# A minibinder for pancreas/duodenum homeobox protein 1

Our target is a protein from Thermodesulfobacteriota, annotated as pancreas/duodenum homeobox protein 1, and we may be looking at just one domain of it.

Target sequence: MTTTSFSLPSPETLAATFSPEALSGLFPAARADSFFEAMFGDASEGAYDISLVFAGAGSGELRFEFRLHQRPGHCLRCSLTYGLPQVFARHPVLDVKGLAAELAAMACGDSTSVSFELDATQTLAPDLHVIPLTVRCAGA

Starting binder, 79 residues: GEEERLRRELRRLIEEAIELLRKYDVDDYDDPRIRNKLFALELFVIEEKKNPEPDKRRMIRLVRKSIRILRRLLREDEQ

Predicted complex (target, then binder):
Amino acid sequence: MTTTSFSLPSPETLAATFSPEALSGLFPAARADSFFEAMFGDASEGAYDISLVFAGAGSGELRFEFRLHQRPGHCLRCSLTYGLPQVFARHPVLDVKGLAAELAAMACGDSTSVSFELDATQTLAPDLHVIPLTVRCAGA
Amino acid sequence: GEEERLRRELRRLIEEAIELLRKYDVDDYDDPRIRNKLFALELFVIEEKKNPEPDKRRMIRLVRKSIRILRRLLREDEQ
């Protein structure tokens, strides 16, 4: 019996799988303050909330966004977000590697090898920056 | 003026951060305090390169503090 390669579920199934509720469970809002405490020694240095959203799928890829939303009274542009993607990928408090594995398992199954990539920070609005996250299930 | 002075001071601190990152690799350390300061220096270096209008006073404060703490932790690690 040949082992069946797991292909990506339909776009409708993926959108239901990666609901805002499911993603907030995988990447809780509280992680931002833990990150700021680790990096700066003081969570109040944090100028933004971090949330994960599903942005679609295609060509064997799952696409997500980390949304960095300015906290009231803070300055997002002042807050070092352009340096984040390289640190995000490797920082154990954020655990993006573990997150990517979880996201891949939800879409593609537990035995799937996983890779991920973070792209450069995009400024979508004065109070909103985005770091794209791409997760790929196959290709081990 | 003051803007030029801040730019020079930030540049000096970033150059020091770059030298520390050349000498000390985050992957060589298990102590999360050391690892976090090395990650912070990397963040500052990339931000200074990519952000055309950084908050220089804030960056100077954070970089200077991170370098001071990192150097102390590295001295303690060497025993």

The site is mostly helical. It takes in the target's A38 to E45 and R77 to P92, with hydrophobic residues such as M39, F40, L80 and V87 alongside charged ones. The binder faces it with helix 2, the following loop and helix 3.

Every structure and outcome here is computed, and no affinity has been measured. Each variant is built on the best design so far and compared with it. Mutations are always in the binder.

## The binder's loops

We begin with D27→E, in a binder loop where the aspartate has no lasting contact with the target. We can label this mutation affinity-neutral in the prediction. The glutamate makes no contact either, so the added length seems to go unused. We keep D27.

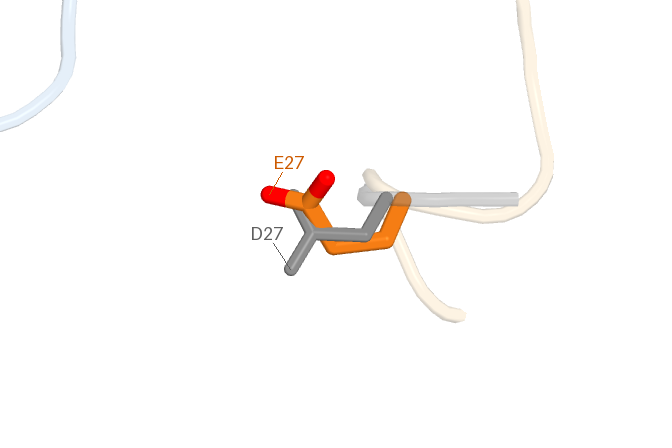
D27→E, with no target residue near enough to draw; close-ups show the old side chain in gray, the new in orange and target residues in blue. Throughout, dashed lines are the polar contacts of just the one model drawn; some don't hold up in repeat predictions, and the text doesn't count them.

Next is P54→I/D55→N, in the loop after helix 2. P54 is clear of the target, while D55 rests against the target's C78. If we introduce the pair, we see tighter predicted binding. I54 brushes the target's C78 and L80, N55 only grazes C78, and the binder's E53 gains a salt bridge to the target's R77. Replacing a rigid proline may let the loop settle, though we cannot yet divide the credit. Both mutations carry forward.

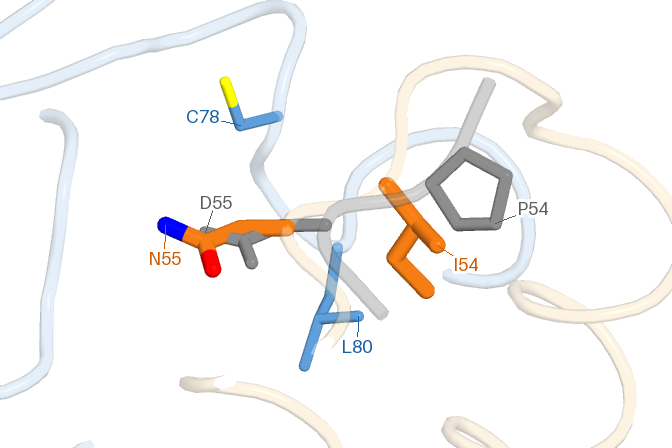
P54→I/D55→N beside the target's C78 and L80.

Now N55→D restores the aspartate where asparagine lightly touches the target's C78. This variant's predicted binding is on par with that of the best design so far. D55 forms a backbone-to-backbone hydrogen bond with C78, which needs no particular side chain. That suggests I54 supplied the previous gain. N55 stays.

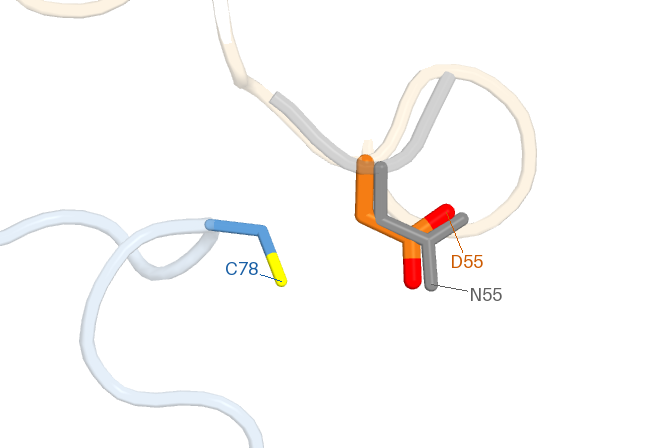
N55→D beside the target's C78.

## Helix 2 and the adjoining loop

E42→I/E47→R replaces two glutamates on helix 2. E42 forms a salt bridge with the target's R90, while E47 lies against L80 and Y82 and hydrogen-bonds to the backbone of T81 through G83. This variant's predicted affinity appears lower. I42 meets the target's V87 and the binder's D27 takes over R90, but R47 merely skims L80. The binder's F39 and L43 also shift their contacts. Arginine probably suits that stretch of backbone poorly, since it cannot accept hydrogen bonds as glutamate does, though either mutation could be responsible. We keep neither.

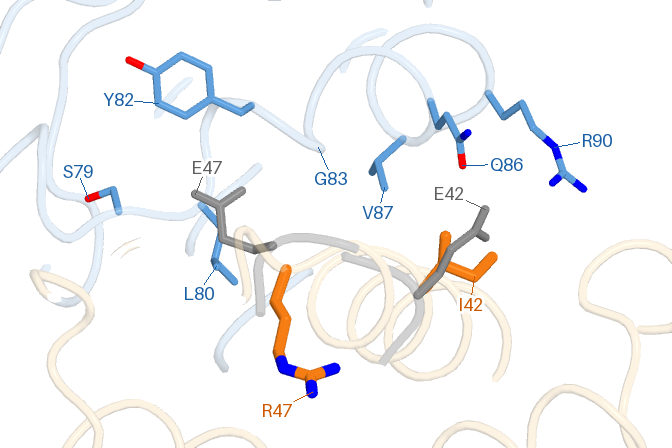
E42→I/E47→R among the target's L80, Y82, G83, V87 and R90.

Let's talk about E53→D, which shortens the loop residue paired with the target's R77. It isn't expected to change binding. D53 keeps the salt bridge and also leans on the arginine, so either acid seems to reach. We stay with E53.

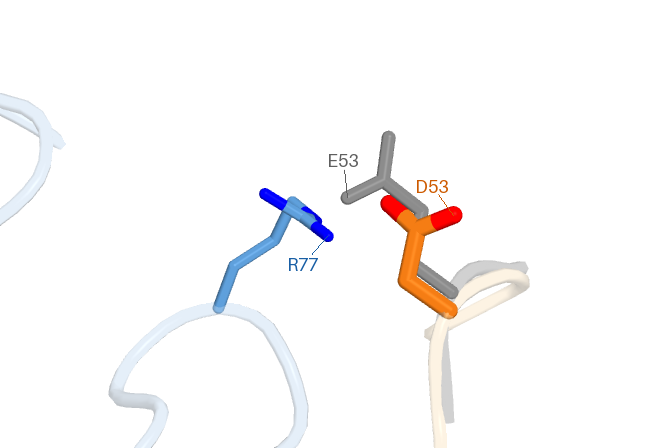
E53→D beside the target's R77.

In E42→H/N55→W, we replace the binder's salt bridge to R90 and its light touch on C78. Computed against the best design so far, the outcome is flat for binding. H42 brushes the target's V87, and the binder's D27 again picks up R90. W55 lies against C78 and bonds to it through the backbone. Unless the effects cancel, E42's salt bridge is replaceable and position 55 tolerates bulk. Neither mutation is adopted.

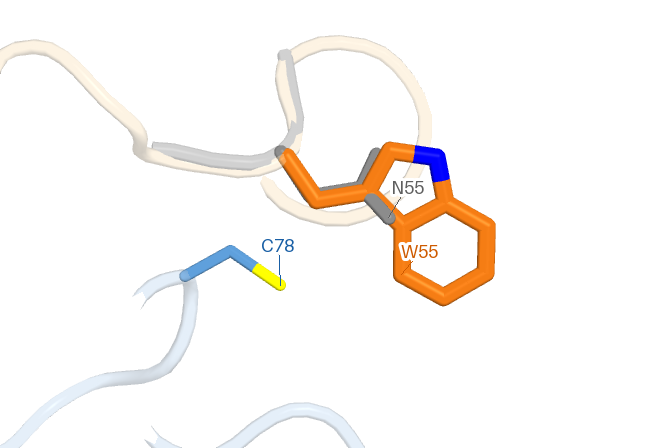
N55→W beside the target's C78.

Then comes I54→W, where isoleucine lightly touches the target's C78 and L80. The prediction marks this one as affinity-reducing. Tryptophan sits against L80 but no longer touches C78. The contacts don't fully explain the loss; perhaps the large ring is awkward for this loop. I54 stays.

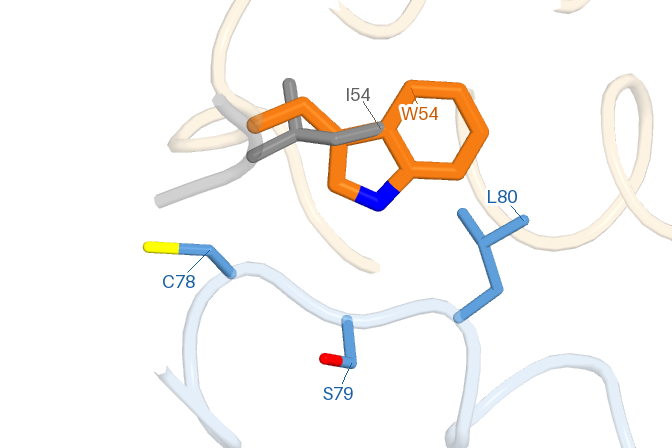
I54→W beside the target's C78, S79 and L80.

## Helix 2 along the target's helices

Consider K37→E/F39→H. The binder's K37 hydrogen-bonds to the backbone of the target's M39, and F39 nestles among M39, V87, R90 and H91. If we make these mutations, we see looser binding in the model. E37 loses touch with the target, while H39 keeps R90 and H91 but gives up M39 and V87. A smaller, polar ring plausibly covers those hydrophobic residues less well, although the charge reversal may matter too. We discard the pair.

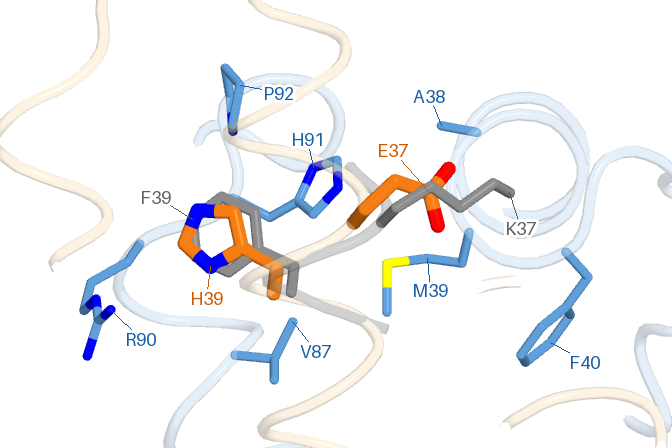
K37→E/F39→H near the target's M39, V87, R90 and H91.

F39→V/R61→P changes that same phenylalanine, along with a helix 3 arginine that forms a salt bridge to the target's E45. Here the predicted binding is far weaker than that of the best design so far. V39 reaches only V87 and H91, P61 reaches nothing, and the binder's N36 and K37 lose their hydrogen bonds to the target. Valine probably underfills the space, and proline may distort the helix, but we cannot separate the two. Both are dropped.

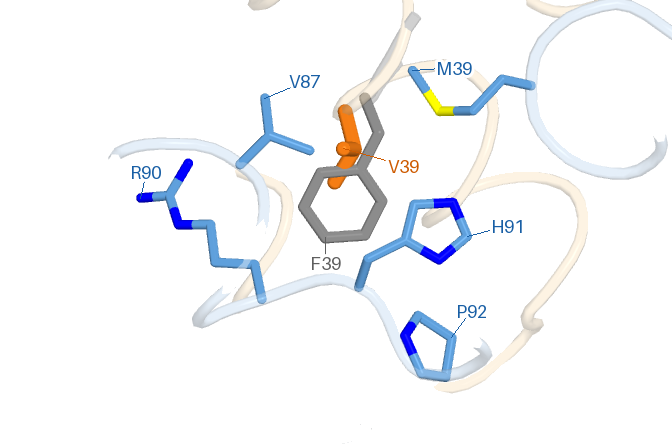
F39→V near the target's M39, V87, R90 and H91.

With E47→S, we shorten the glutamate that touches the target's L80 and Y82 and bonds to the backbone of T81 through G83. The modelled affinity appears higher. S47 sits against L80 and hydrogen-bonds to its backbone, while the binder's N55 gains a backbone bond to C78. A small hydroxyl likely satisfies the target's backbone without holding a charge against a hydrophobic surface. S47 carries forward.

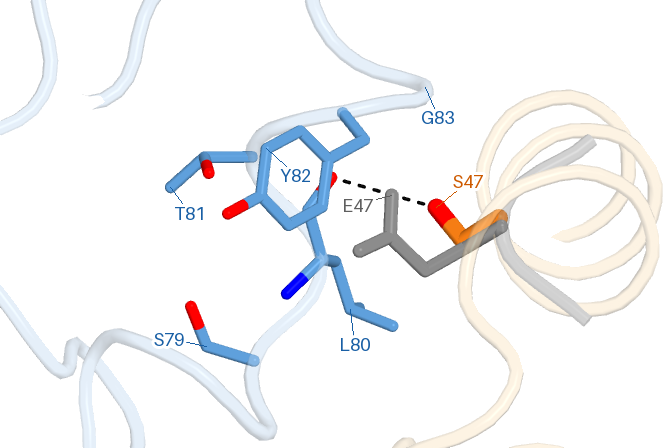
E47→S beside the target's S79 through G83.

Let's turn to E42→D. In the current design, E42 lies against the target's V87 as well as pairing with R90. The mutation is predicted to hurt binding. D42 reaches neither residue, even though the binder's D27 steps in at R90. Since histidine brushed V87 and was tolerated in its variant, reach may matter more than charge here. We keep E42.

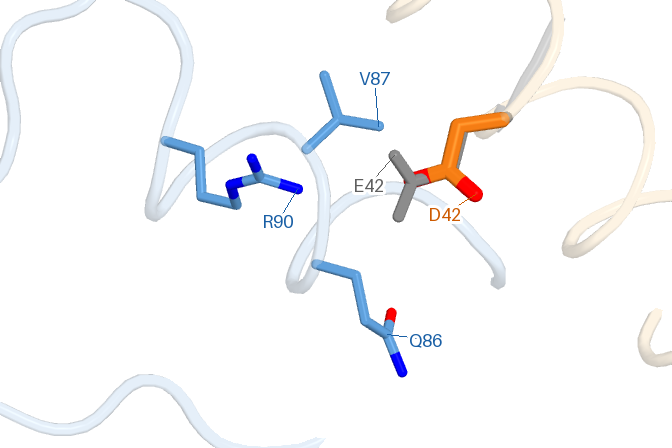
E42→D near the target's Q86, V87 and R90.

F39→L/S47→A alters the ring among the target's M39, V87, R90 and H91, and the serine bonded to L80. Against the best design so far, the computed outcome is strongly negative for binding. L39 loses M39 and V87, and A47 touches L80 without the hydrogen bond. The binder's N36 also loses its bond to H91, and its K50 leaves Y82. Both the ring's breadth and the hydroxyl may be missed, in unknown proportions. We take neither mutation.

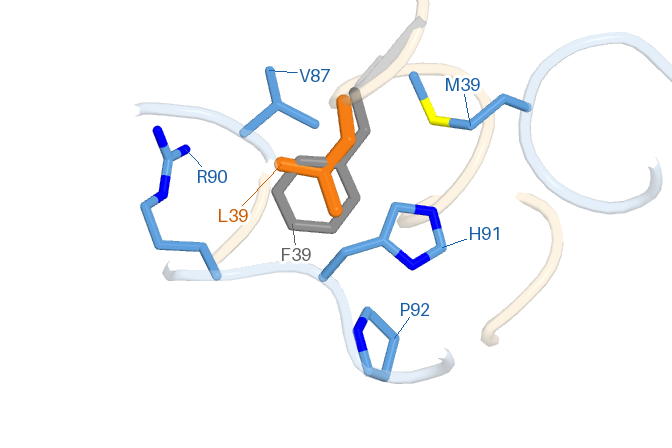
F39→L near the target's M39, V87, R90 and H91.

Next, K37→M/R72→E replaces the lysine bonded to the backbone of the target's M39, and a helix 3 arginine away from the interface. We can label this pair affinity-enhancing in the prediction. M37 just grazes the target's A38 and M39, and E72 makes no contact. Such sparse contacts explain little, though an uncharged, greasy side chain may suit that edge. Both mutations carry forward.

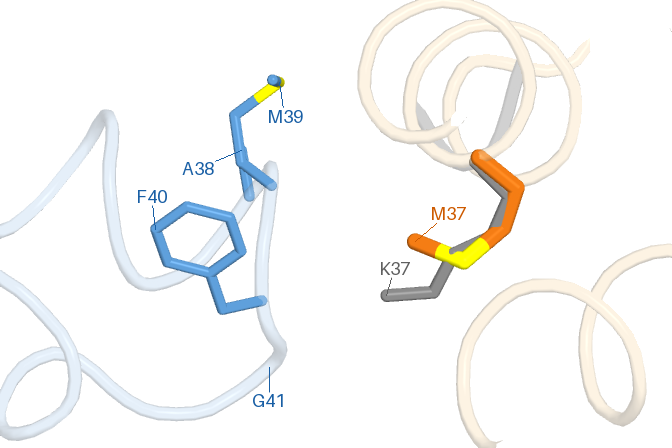
K37→M beside the target's A38 through G41.

## The outer helices and the contact face

I18→E puts a charge on helix 1, where the isoleucine does not engage the target. If we introduce it, predicted binding holds steady. E18 is also out of contact, which probably explains the indifference. We keep I18.

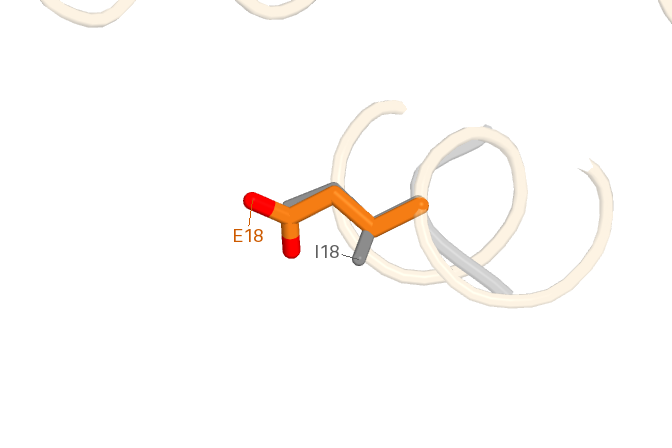
I18→E, with no target residue near enough to draw.

D27→E/N55→D combines two loop mutations we have met separately. D27 is off the target, and N55 bonds to the target's C78 through the backbone. This variant's computed binding is level with that of the best design so far. E27 stays clear and D55 keeps the bond, as we would expect of a main-chain interaction. Neither is adopted.

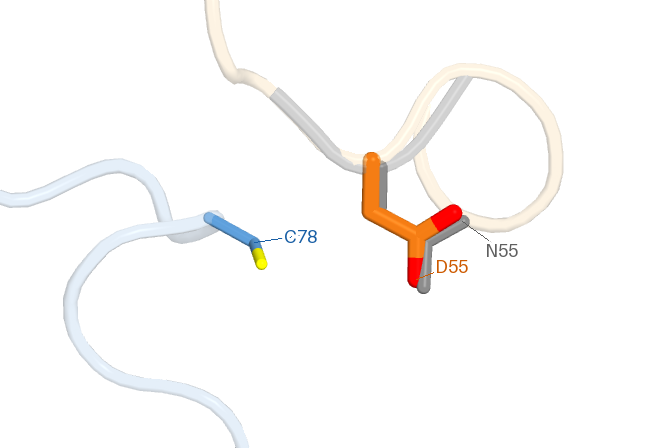
N55→D next to the target's C78.

Now take M37→K/L73→A. M37 skims the target's A38 and M39, while L73, on helix 3, has no target contact. Seemingly, this variant's predicted affinity is lower. K37 hydrogen-bonds to the backbone of A38, and A73 touches nothing on the target. The lysine's bond may not repay the loss of methionine, or trimming L73 may loosen the binder's own fold. We keep M37 and L73.

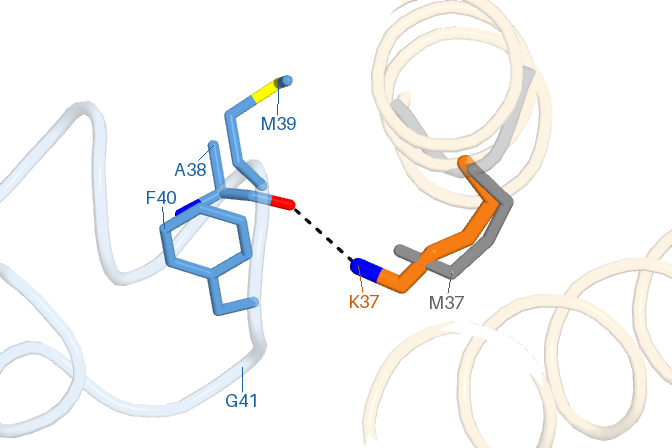
M37→K beside the target's A38 through G41.

Let's talk about L43→I/S47→I. The binder's L43 sits among the target's M39, F40, L80, G83 and L84, and S47 bonds to the backbone of L80 and G83. The pair is predicted to hurt binding badly. I43 keeps M39 and L84 but trades the rest for F35 and V87. I47 touches L80 with no hydrogen bonds, and the binder's N36 bond to H91 and K50 contact with Y82 disappear. Side chains that branch close to the backbone may push the helix out of place, though neither is tested alone. Both are dropped.

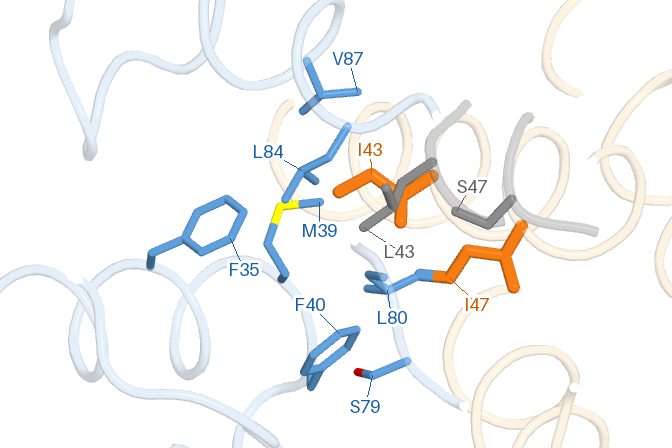
L43→I/S47→I among the target's F35, M39, F40, L80, L84 and V87.

N55→D/L73→A pairs the residue bonded to the target's C78 backbone with the leucine away from the interface. Computed against the best design so far, binding is essentially unchanged. D55 keeps the bond, A73 stays off the target, and the binder's F39 adds a contact with P92. Since L73→A looks harmless here, the loss with M37→K/L73→A probably came from position 37. We adopt neither mutation.

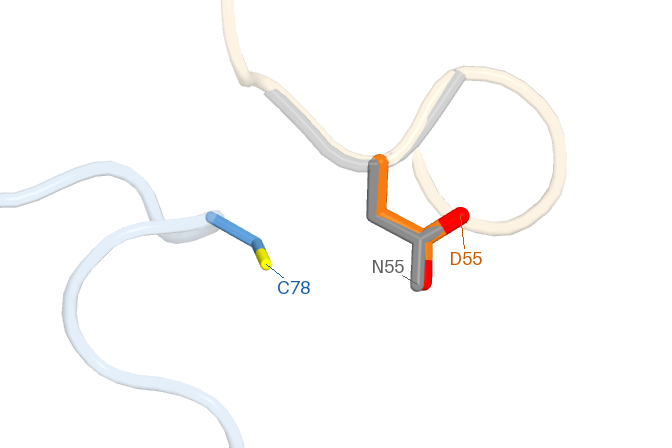
N55→D alongside the target's C78.

## The whole interface

The best design overall carries K37→M/E47→S/P54→I/D55→N/R72→E. It is predicted to bind far better than the start, with a confidently modelled interface.

Final sequence: GEEERLRRELRRLIEEAIELLRKYDVDDYDDPRIRNMLFALELFVISEKKNPEINKRRMIRLVRKSIRILRELLREDEQ

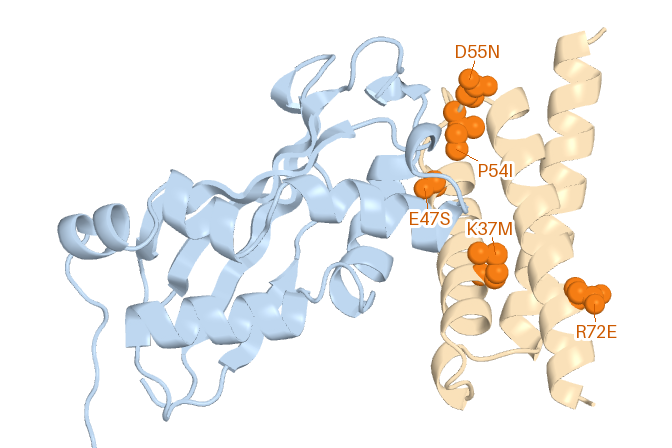
The final complex, with the target in pale blue, the binder in pale orange and side chains that differ from the start as orange spheres.

So what does this target want? The predictions favor a hydrophobic center on helix 2, with the binder's F39 spanning the target's M39, V87, R90 and H91, and its L43 and F44 against F40 and L80. Every variant replacing F39 or L43 fares worse, though always with a second mutation present.

Beside that center, they favor a small hydrogen-bonding serine at binder position 47, isoleucine at 54 and, by inference, methionine at 37. Position 42 seems to need enough reach to meet the target's V87. Around the rim, the model pairs an acid at binder position 53 with the target's R77, and the binder's R58 and R61 with E45. Position 55, which bonds through its backbone, is permissive.

The predictions argue against aspartate at 42 and tryptophan at 54. Less directly, they also disfavor shrinking F39, putting isoleucine at 43, arginine or a nonpolar residue at 47, a charge at 37, or proline at 61.